Client: How does a binder grip a helical surface where methionines, leucines and aromatic rings lie among charged side chains? It has to cover the greasy parts without leaving buried charges unpaired. My target is a MarR family EPS-associated transcriptional regulator.

Target sequence: MKNLKDNIDHLNVLRKIQNNPDASQREMAKDLGFSLGKLNYCLSALKAKGLVKVNNFRQNKNKINYIYILTPKGILQKTNLTIKFMQLKMNEYDELNRELLEEKNKLIDKKKDQK

Starting minibinder, 94 residues: MDKLIKLLKELLKKINKDSREGIMISKKVEAAIDVLKLMKEVKKAGKDVDEDEAEIKKDMKYLKKRMKKVFKEFRDVFGDEYEELEKEMDKAFD

Folding the sequences together gives this model.
Amino acid sequence: MKNLKDNIDHLNVLRKIQNNPDASQREMAKDLGFSLGKLNYCLSALKAKGLVKVNNFRQNKNKINYIYILTPKGILQKTNLTIKFMQLKMNEYDELNRELLEEKNKLIDKKKDQK
Amino acid sequence: MDKLIKLLKELLKKINKDSREGIMISKKVEAAIDVLKLMKEVKKAGKDVDEDEAEIKKDMKYLKKRMKKVFKEFRDVFGDEYEELEKEMDKAFD
Repeated sequence: MKNLKDNIDHLNVLRKIQNNPDASQREMAKDLGFSLGKLNYCLSALKAKGLVKVNNFRQNKNKINYIYILTPKGILQKTNLTIKFMQLKMNEYDELNRELLEEKNKLIDKKKDQK
Repeated sequence: MDKLIKLLKELLKKINKDSREGIMISKKVEAAIDVLKLMKEVKKAGKDVDEDEAEIKKDMKYLKKRMKKVFKEFRDVFGDEYEELEKEMDKAFD
């Protein structure tokens, strides 16, 4: 349960980095619905695993921005996590089918009882 | 892939959501759209991942097979509009 939620959070951060590499950390956190602290925790974990790296991003002014980039290992892990997430979505589809069948069976049983 | 996802989103809007059955069917279609978007992301990443990654290739083949089965179930949901959906699915999964 914890590992599933952490994997989903990590996947979503990796997807955000890949799709919007120029996004600031504050912008990434807002887009993902994370606190800035939660995002930084995820980024630190991904960095420690070698899945992302930080590039210094020069600005014309006095500030240095940091941009996150997926490593080759990060791209591979993102792909594997994406496949796992697709499998979870297919399980969700199967569960919805079971729930729909159960509702139909309950309606059939109610009609039998009314006769 | 983009045409398939767009078509499914348009068809999703036409499902009657006033009943419990319609709401659950809509959730099934939404899950399928989510899987297609994720498949698109994996295909995009294929440039940066060795295509000979046997485990990824095996898993994607299995997921495509599962999605084709899901789409056949949509025949009863979408009726006459299913022919265009099937055509786009064949393009996207071949």

Consultant: The binder lays its helices 2 and 3 against that surface. Every verdict on binding comes from a predicted interface, so structures and outcomes alike are computed, not measured. Each mutant is built on and compared with the reference, the best design so far.

Client: What about E to Q at position 41 in helix 2, with R to V at position 66 in helix 3?

Consultant: Binder E41 forms salt bridges with target R15 and K78, while R66 pairs with target D94 and rests on M90. Predicted binding is far weaker, and no reliable pose emerges. Losing the charge pairs is a plausible cause, though neither replacement can be blamed separately.

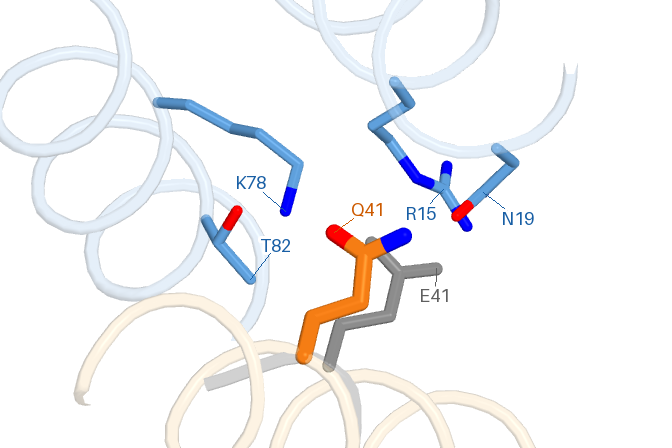
E to Q at position 41, overlaid on the reference pose, with the old side chain gray, the new one orange and target R15, N19, K78 and T82 blue. Here and below, any dashes link polar atoms that lie close in one sampled model; the discussion ignores those that don't recur across predictions.

Client: And L to H at position 38, in helix 2?

Consultant: The leucine sits against target T82, F85 and M86. Predicted binding is about the same. Histidine keeps those neighbors and hydrogen-bonds to target R15, perhaps offsetting the cost of burying a polar ring.

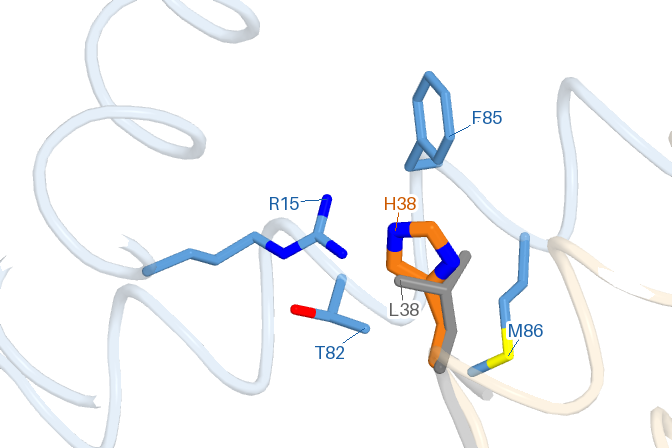
L to H at position 38, with target R15, T82, F85 and M86.

Client: Suppose helix 2 takes K to H at position 28 and V to T at position 42?

Consultant: K28 lies along target Y93, L96 and N97, hydrogen-bonding to N97, and V42 touches target T79 and T82. The calculation strongly disfavors the pair and cannot place the binder with confidence. Histidine may lack lysine's reach, and threonine puts a hydroxyl where a methyl was; either could matter.

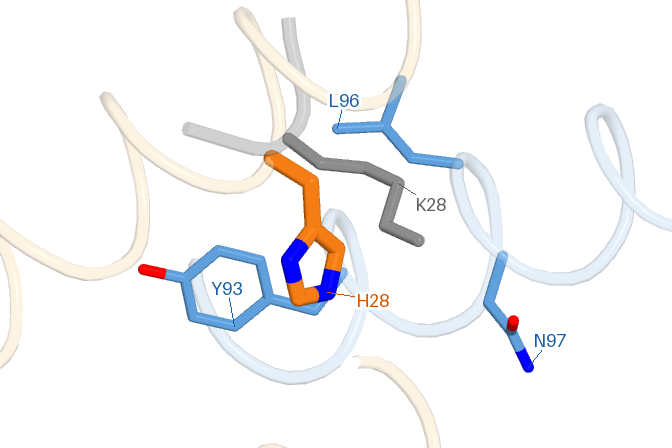
K to H at position 28, with target Y93, L96 and N97.

Client: What does V to A at position 42 do alone?

Consultant: This trims the valine that meets target T79 and T82, and is predicted to destabilize the complex. There is no dependable pose to inspect, but alanine probably leaves that space underfilled.

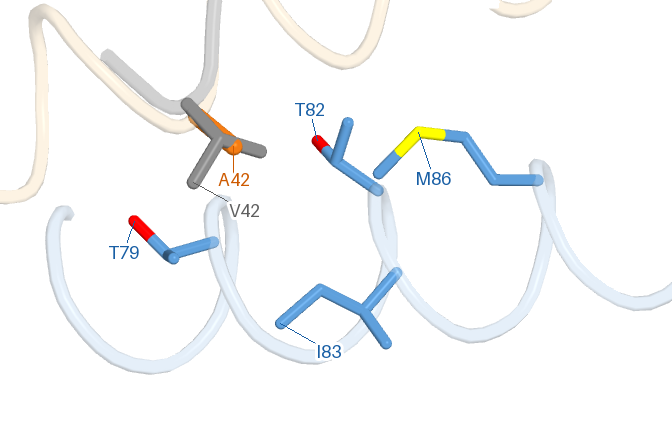
V to A at position 42, overlaid on the reference pose, with target T79, T82, I83 and M86.

Client: How about E to D at position 53, in the loop?

Consultant: E53 has no lasting contact with the target, and predicted binding is essentially unchanged. Aspartate only grazes target L76 and N80, presumably too lightly to matter.

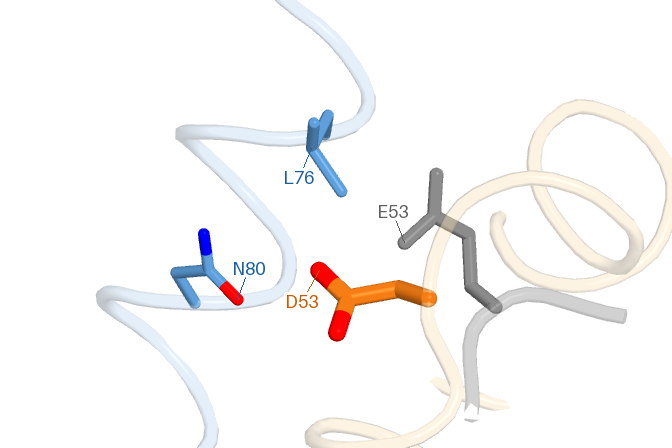
E to D at position 53, with target L76 and N80.

Client: And L to F at position 38?

Consultant: This is again the leucine against target T82, F85 and M86. Predicted binding is stronger, and the mutant becomes the reference. Phenylalanine meets target R15, T82 and M86, though no longer F85, and binder V35 loses target K89. A broad ring may suit the flat, charged end of the arginine.

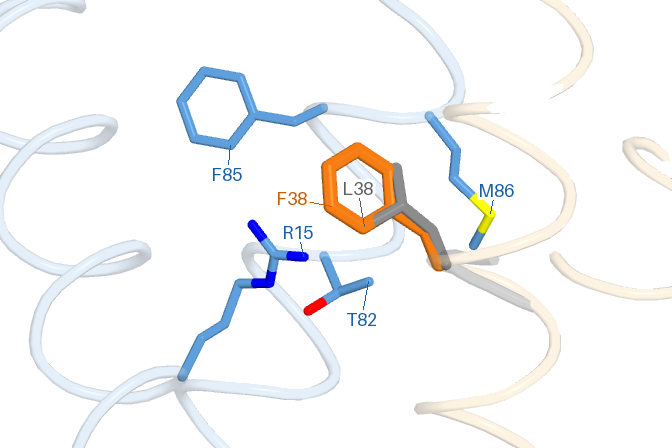
L to F at position 38, with target R15, T82, F85 and M86.

Client: What follows from A to I at position 31, in helix 2?

Consultant: The alanine just brushes target K89. The replacement is predicted to stabilize the complex and is carried forward. Isoleucine nestles against target K89, E92 and Y93, likely filling vacant space; even charged residues offer carbon stems for nonpolar contact. That apparently outweighs the packing lost between binder K28 and target N97, and between binder V35 and M67 and target M90.

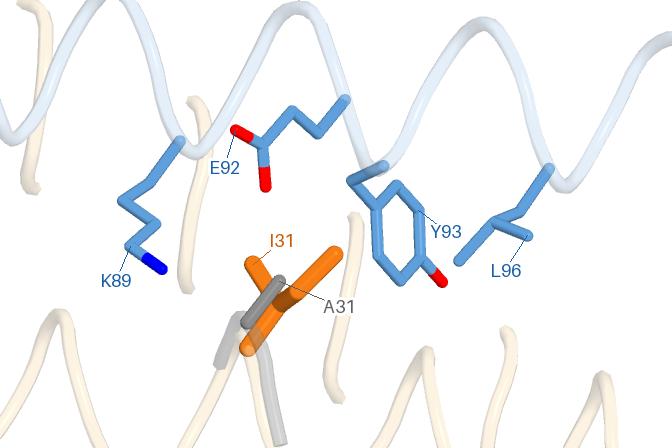
A to I at position 31, with target K89, E92, Y93 and L96.

Client: What about K to P at position 69, in helix 3?

Consultant: K69 has no regular partner on the target. Predicted binding is weaker. Proline has no partner either, but binder E73 stops resting on target Y93, while binder M67 regains target M90. Proline lacks the backbone amide hydrogen that a helix uses, so it may distort helix 3 and shift its neighbors.

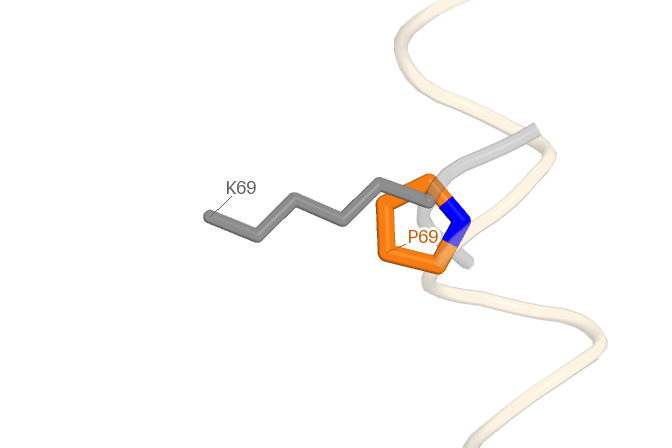
K to P at position 69, with no target residue near enough to draw.

Client: And G to L at position 46, in helix 2?

Consultant: The glycine makes no persistent target contact, and the calculation is indifferent to the change. Leucine also stays clear of the target, which may be why. Binder E51 picks up target L76 without evident benefit.

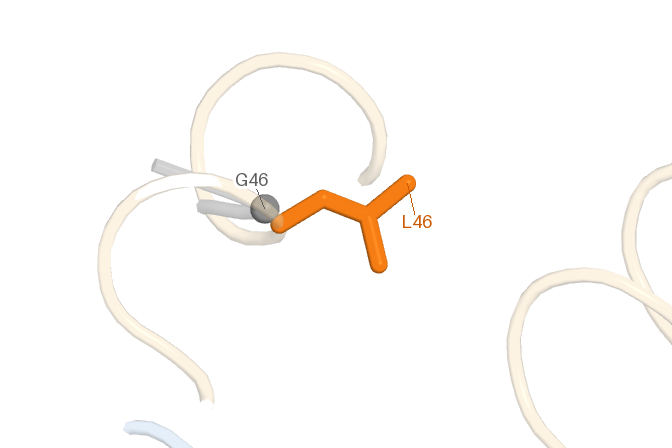
G to L at position 46, with no target residue near enough to draw.

Client: Suppose F to L at position 38 comes with A to D at position 45, both in helix 2?

Consultant: F38 touches target R15, T82 and M86, while A45 skims target I75 and T79. The pair is favored by the calculation and becomes the reference. The restored leucine meets target T82, F85 and M86. D45 forms a salt bridge with target K78, hydrogen-bonds to Q18 and leans on I75. Since phenylalanine was preferred at position 38 earlier, aspartate's polar contacts are the likelier source of the gain, but no mutant isolates them.

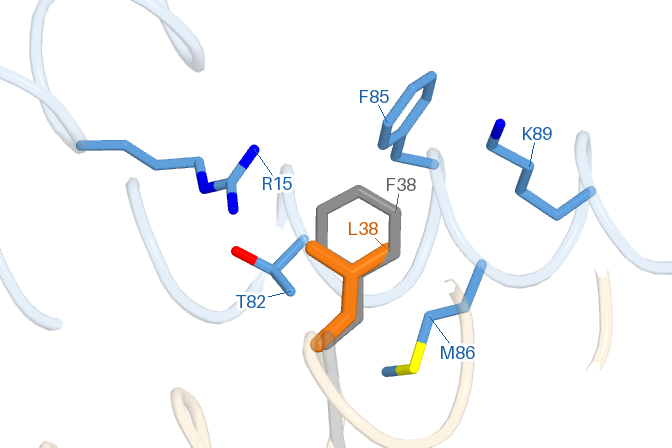
F to L at position 38, with target R15, T82, F85, M86 and K89.

Client: What does K to L at position 28 do?

Consultant: The lysine's stem lies on target Y93 and L96, and its tip hydrogen-bonds to N97. The replacement is predicted to destabilize the complex greatly. Leucine keeps the nonpolar contacts but cannot make that bond, which suggests the polar tip matters. Binder D45 also loses its bond to target Q18, and binder E73 its packing against Y93, so the effect may spread.

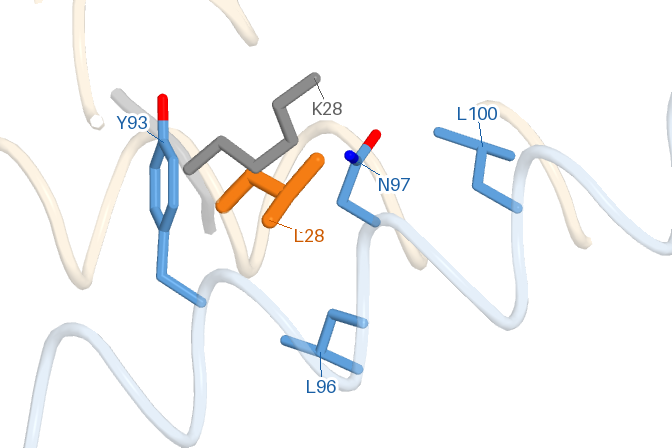
K to L at position 28, with target Y93, L96, N97 and L100.

Client: How about E to Q at position 53?

Consultant: In this reference, the loop glutamate lightly brushes target L76. Predicted binding holds level. Glutamine settles more fully against L76, but this peripheral contact seems to be worth little.

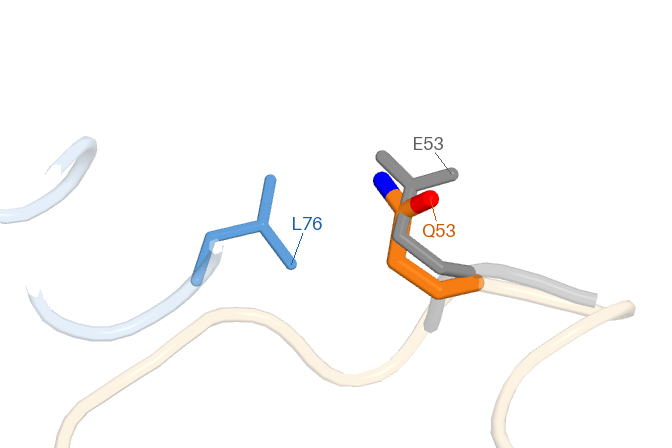
E to Q at position 53, with target L76.

Client: And K to E at position 44, in helix 2?

Consultant: K44 has no settled target contact, and the calculation shows no clear preference. Glutamate finds no partner either, so the reversed charge probably faces solvent.

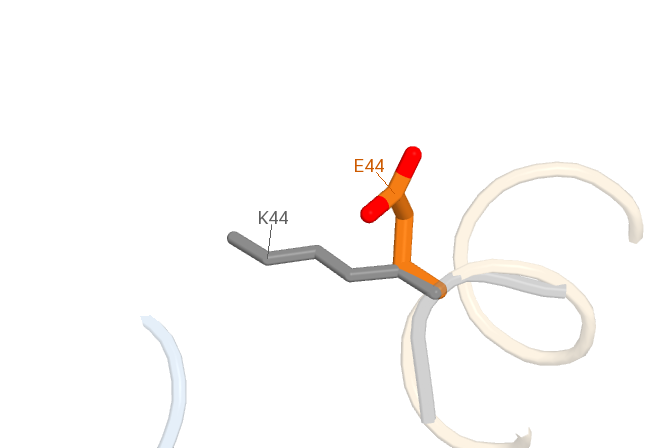
K to E at position 44, with no target residue near enough to draw.

Client: What about M to L at position 24, early in helix 2?

Consultant: The methionine spans target L96, E99 and L100. Predicted stability is much the same. Leucine keeps E99 and L100 but releases L96, while binder I25 reaches L100 and binder R20 switches its salt bridge from target E103 to E99. These trades may cancel.

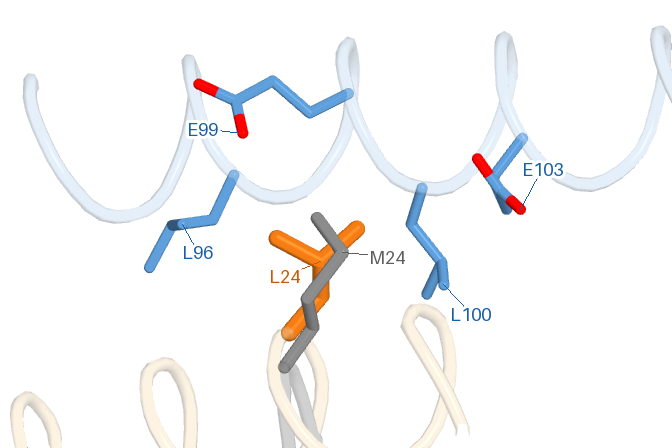
M to L at position 24, with target L96, E99, L100 and E103.

Client: Suppose helix 3 takes K to P at position 69 and E to I at position 73?

Consultant: K69 lacks a steady partner, whereas E73 rests on target Y93 and hydrogen-bonds to it and to N97. Predicted binding is far weaker. Proline stays unengaged and isoleucine scarcely reaches Y93. Binder M24 loses target E99 and L100, and binder K28 loses L96, though binder M67 gains M90. Lost hydrogen bonds may compound a distorted helix, but proline alone was already disfavored, and isoleucine's share is uncertain.

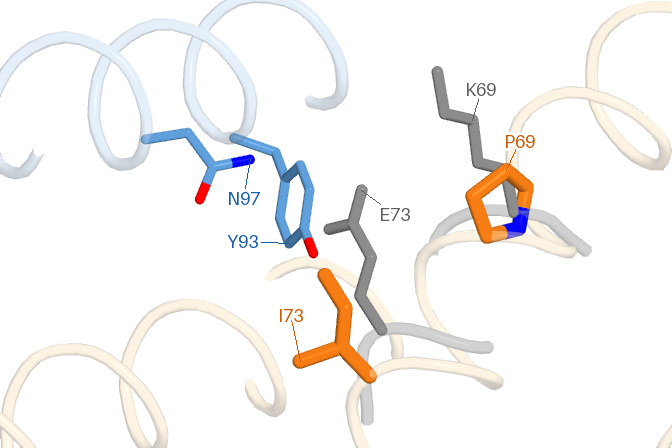
E to I at position 73 and K to P at position 69, with target Y93 and N97.

Client: And E to R at position 53?

Consultant: This is the glutamate grazing target L76. Predicted binding hardly moves. Arginine finds no stable contact, consistent with a loop position where charge matters little.

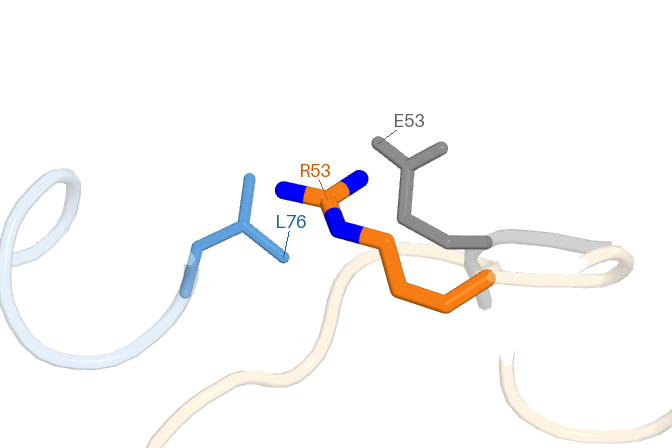
E to R at position 53, with target L76.

Client: What does V to I at position 35, in helix 2, do?

Consultant: The valine lies against target M86 and K89. The calculation rates the mutant about equal to the reference. Isoleucine keeps both and adds target M90, as does binder M67. The contacts do not explain why this brings no gain.

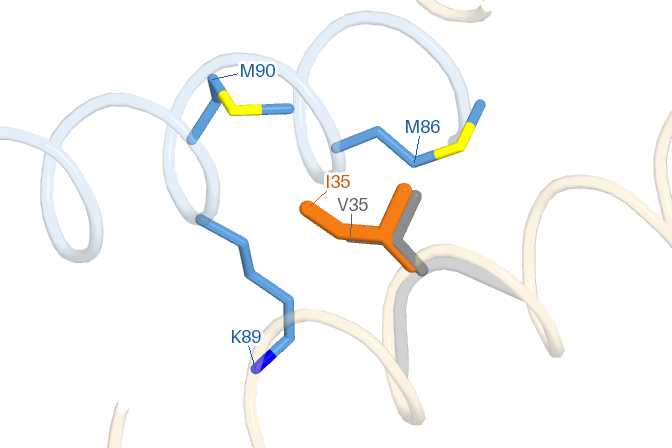
V to I at position 35, with target M86, K89 and M90.

Client: How about V to I at position 70, in helix 3?

Consultant: V70 touches target Y93. Predicted binding stays comparable. Isoleucine adds target M90, which binder V35 also reaches, but binder E73 loses its hydrogen bond to target N97, possibly canceling the benefit.

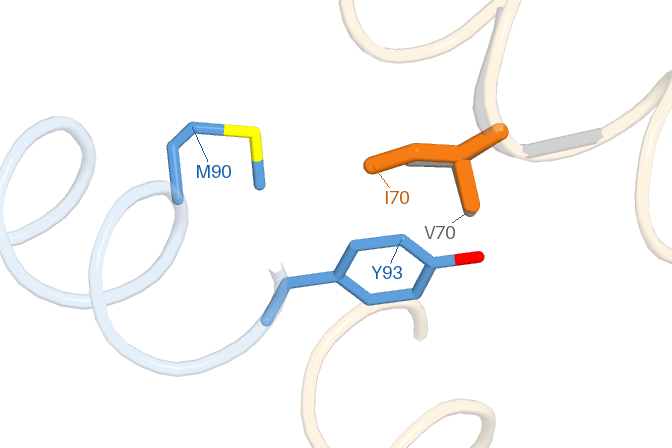
V to I at position 70, with target M90 and Y93.

Client: Which design comes out best overall?

Consultant: The one carrying A to I at position 31 and A to D at position 45, with position 38 back at leucine. Its predicted binding is far stronger than the starting design's, and its interface is modelled with confidence.

Final sequence: MDKLIKLLKELLKKINKDSREGIMISKKVEIAIDVLKLMKEVKKDGKDVDEDEAEIKKDMKYLKKRMKKVFKEFRDVFGDEYEELEKEMDKAFD

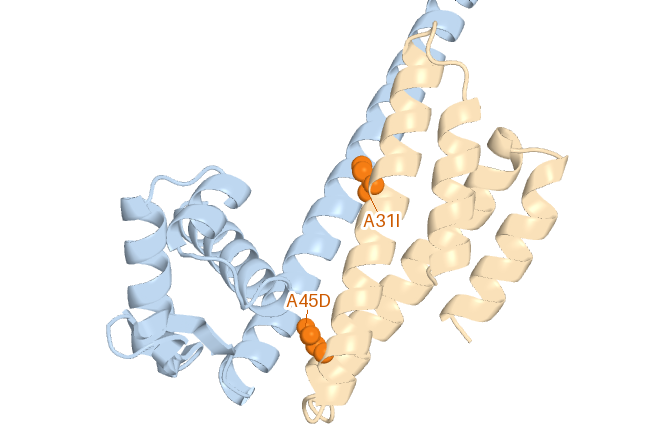
The whole final complex, with the target pale blue, the binder pale orange and the side chains that differ from the start as orange spheres.

Client: So what does this target want from a binder?

Consultant: The predictions favor a well-filled nonpolar stripe along binder helix 2: I31 against target K89, E92 and Y93, V35 and L38 around M86, and V42 against T79 and T82. Position 38 also accepts rings, with phenylalanine favored in one setting. Helix 3 adds cover over target I83, M86 and Y93, though extra bulk at binder position 35 or 70 brings no clear gain.

Beside that stripe, they favor matched polar groups. Acidic binder E41 and D45 face the target's R15, Q18 and K78 patch, binder K28 reaches N97, binder E73 bonds to Y93 and N97, and binder R66 pairs with D94. Of these, only K28 is supported by a single replacement; the others changed in pairs.

The calculation argues against stripping those polar groups, shrinking V42 or putting proline into helix 3. It is largely indifferent to the replacements tried at binder positions 24, 44, 46 and 53.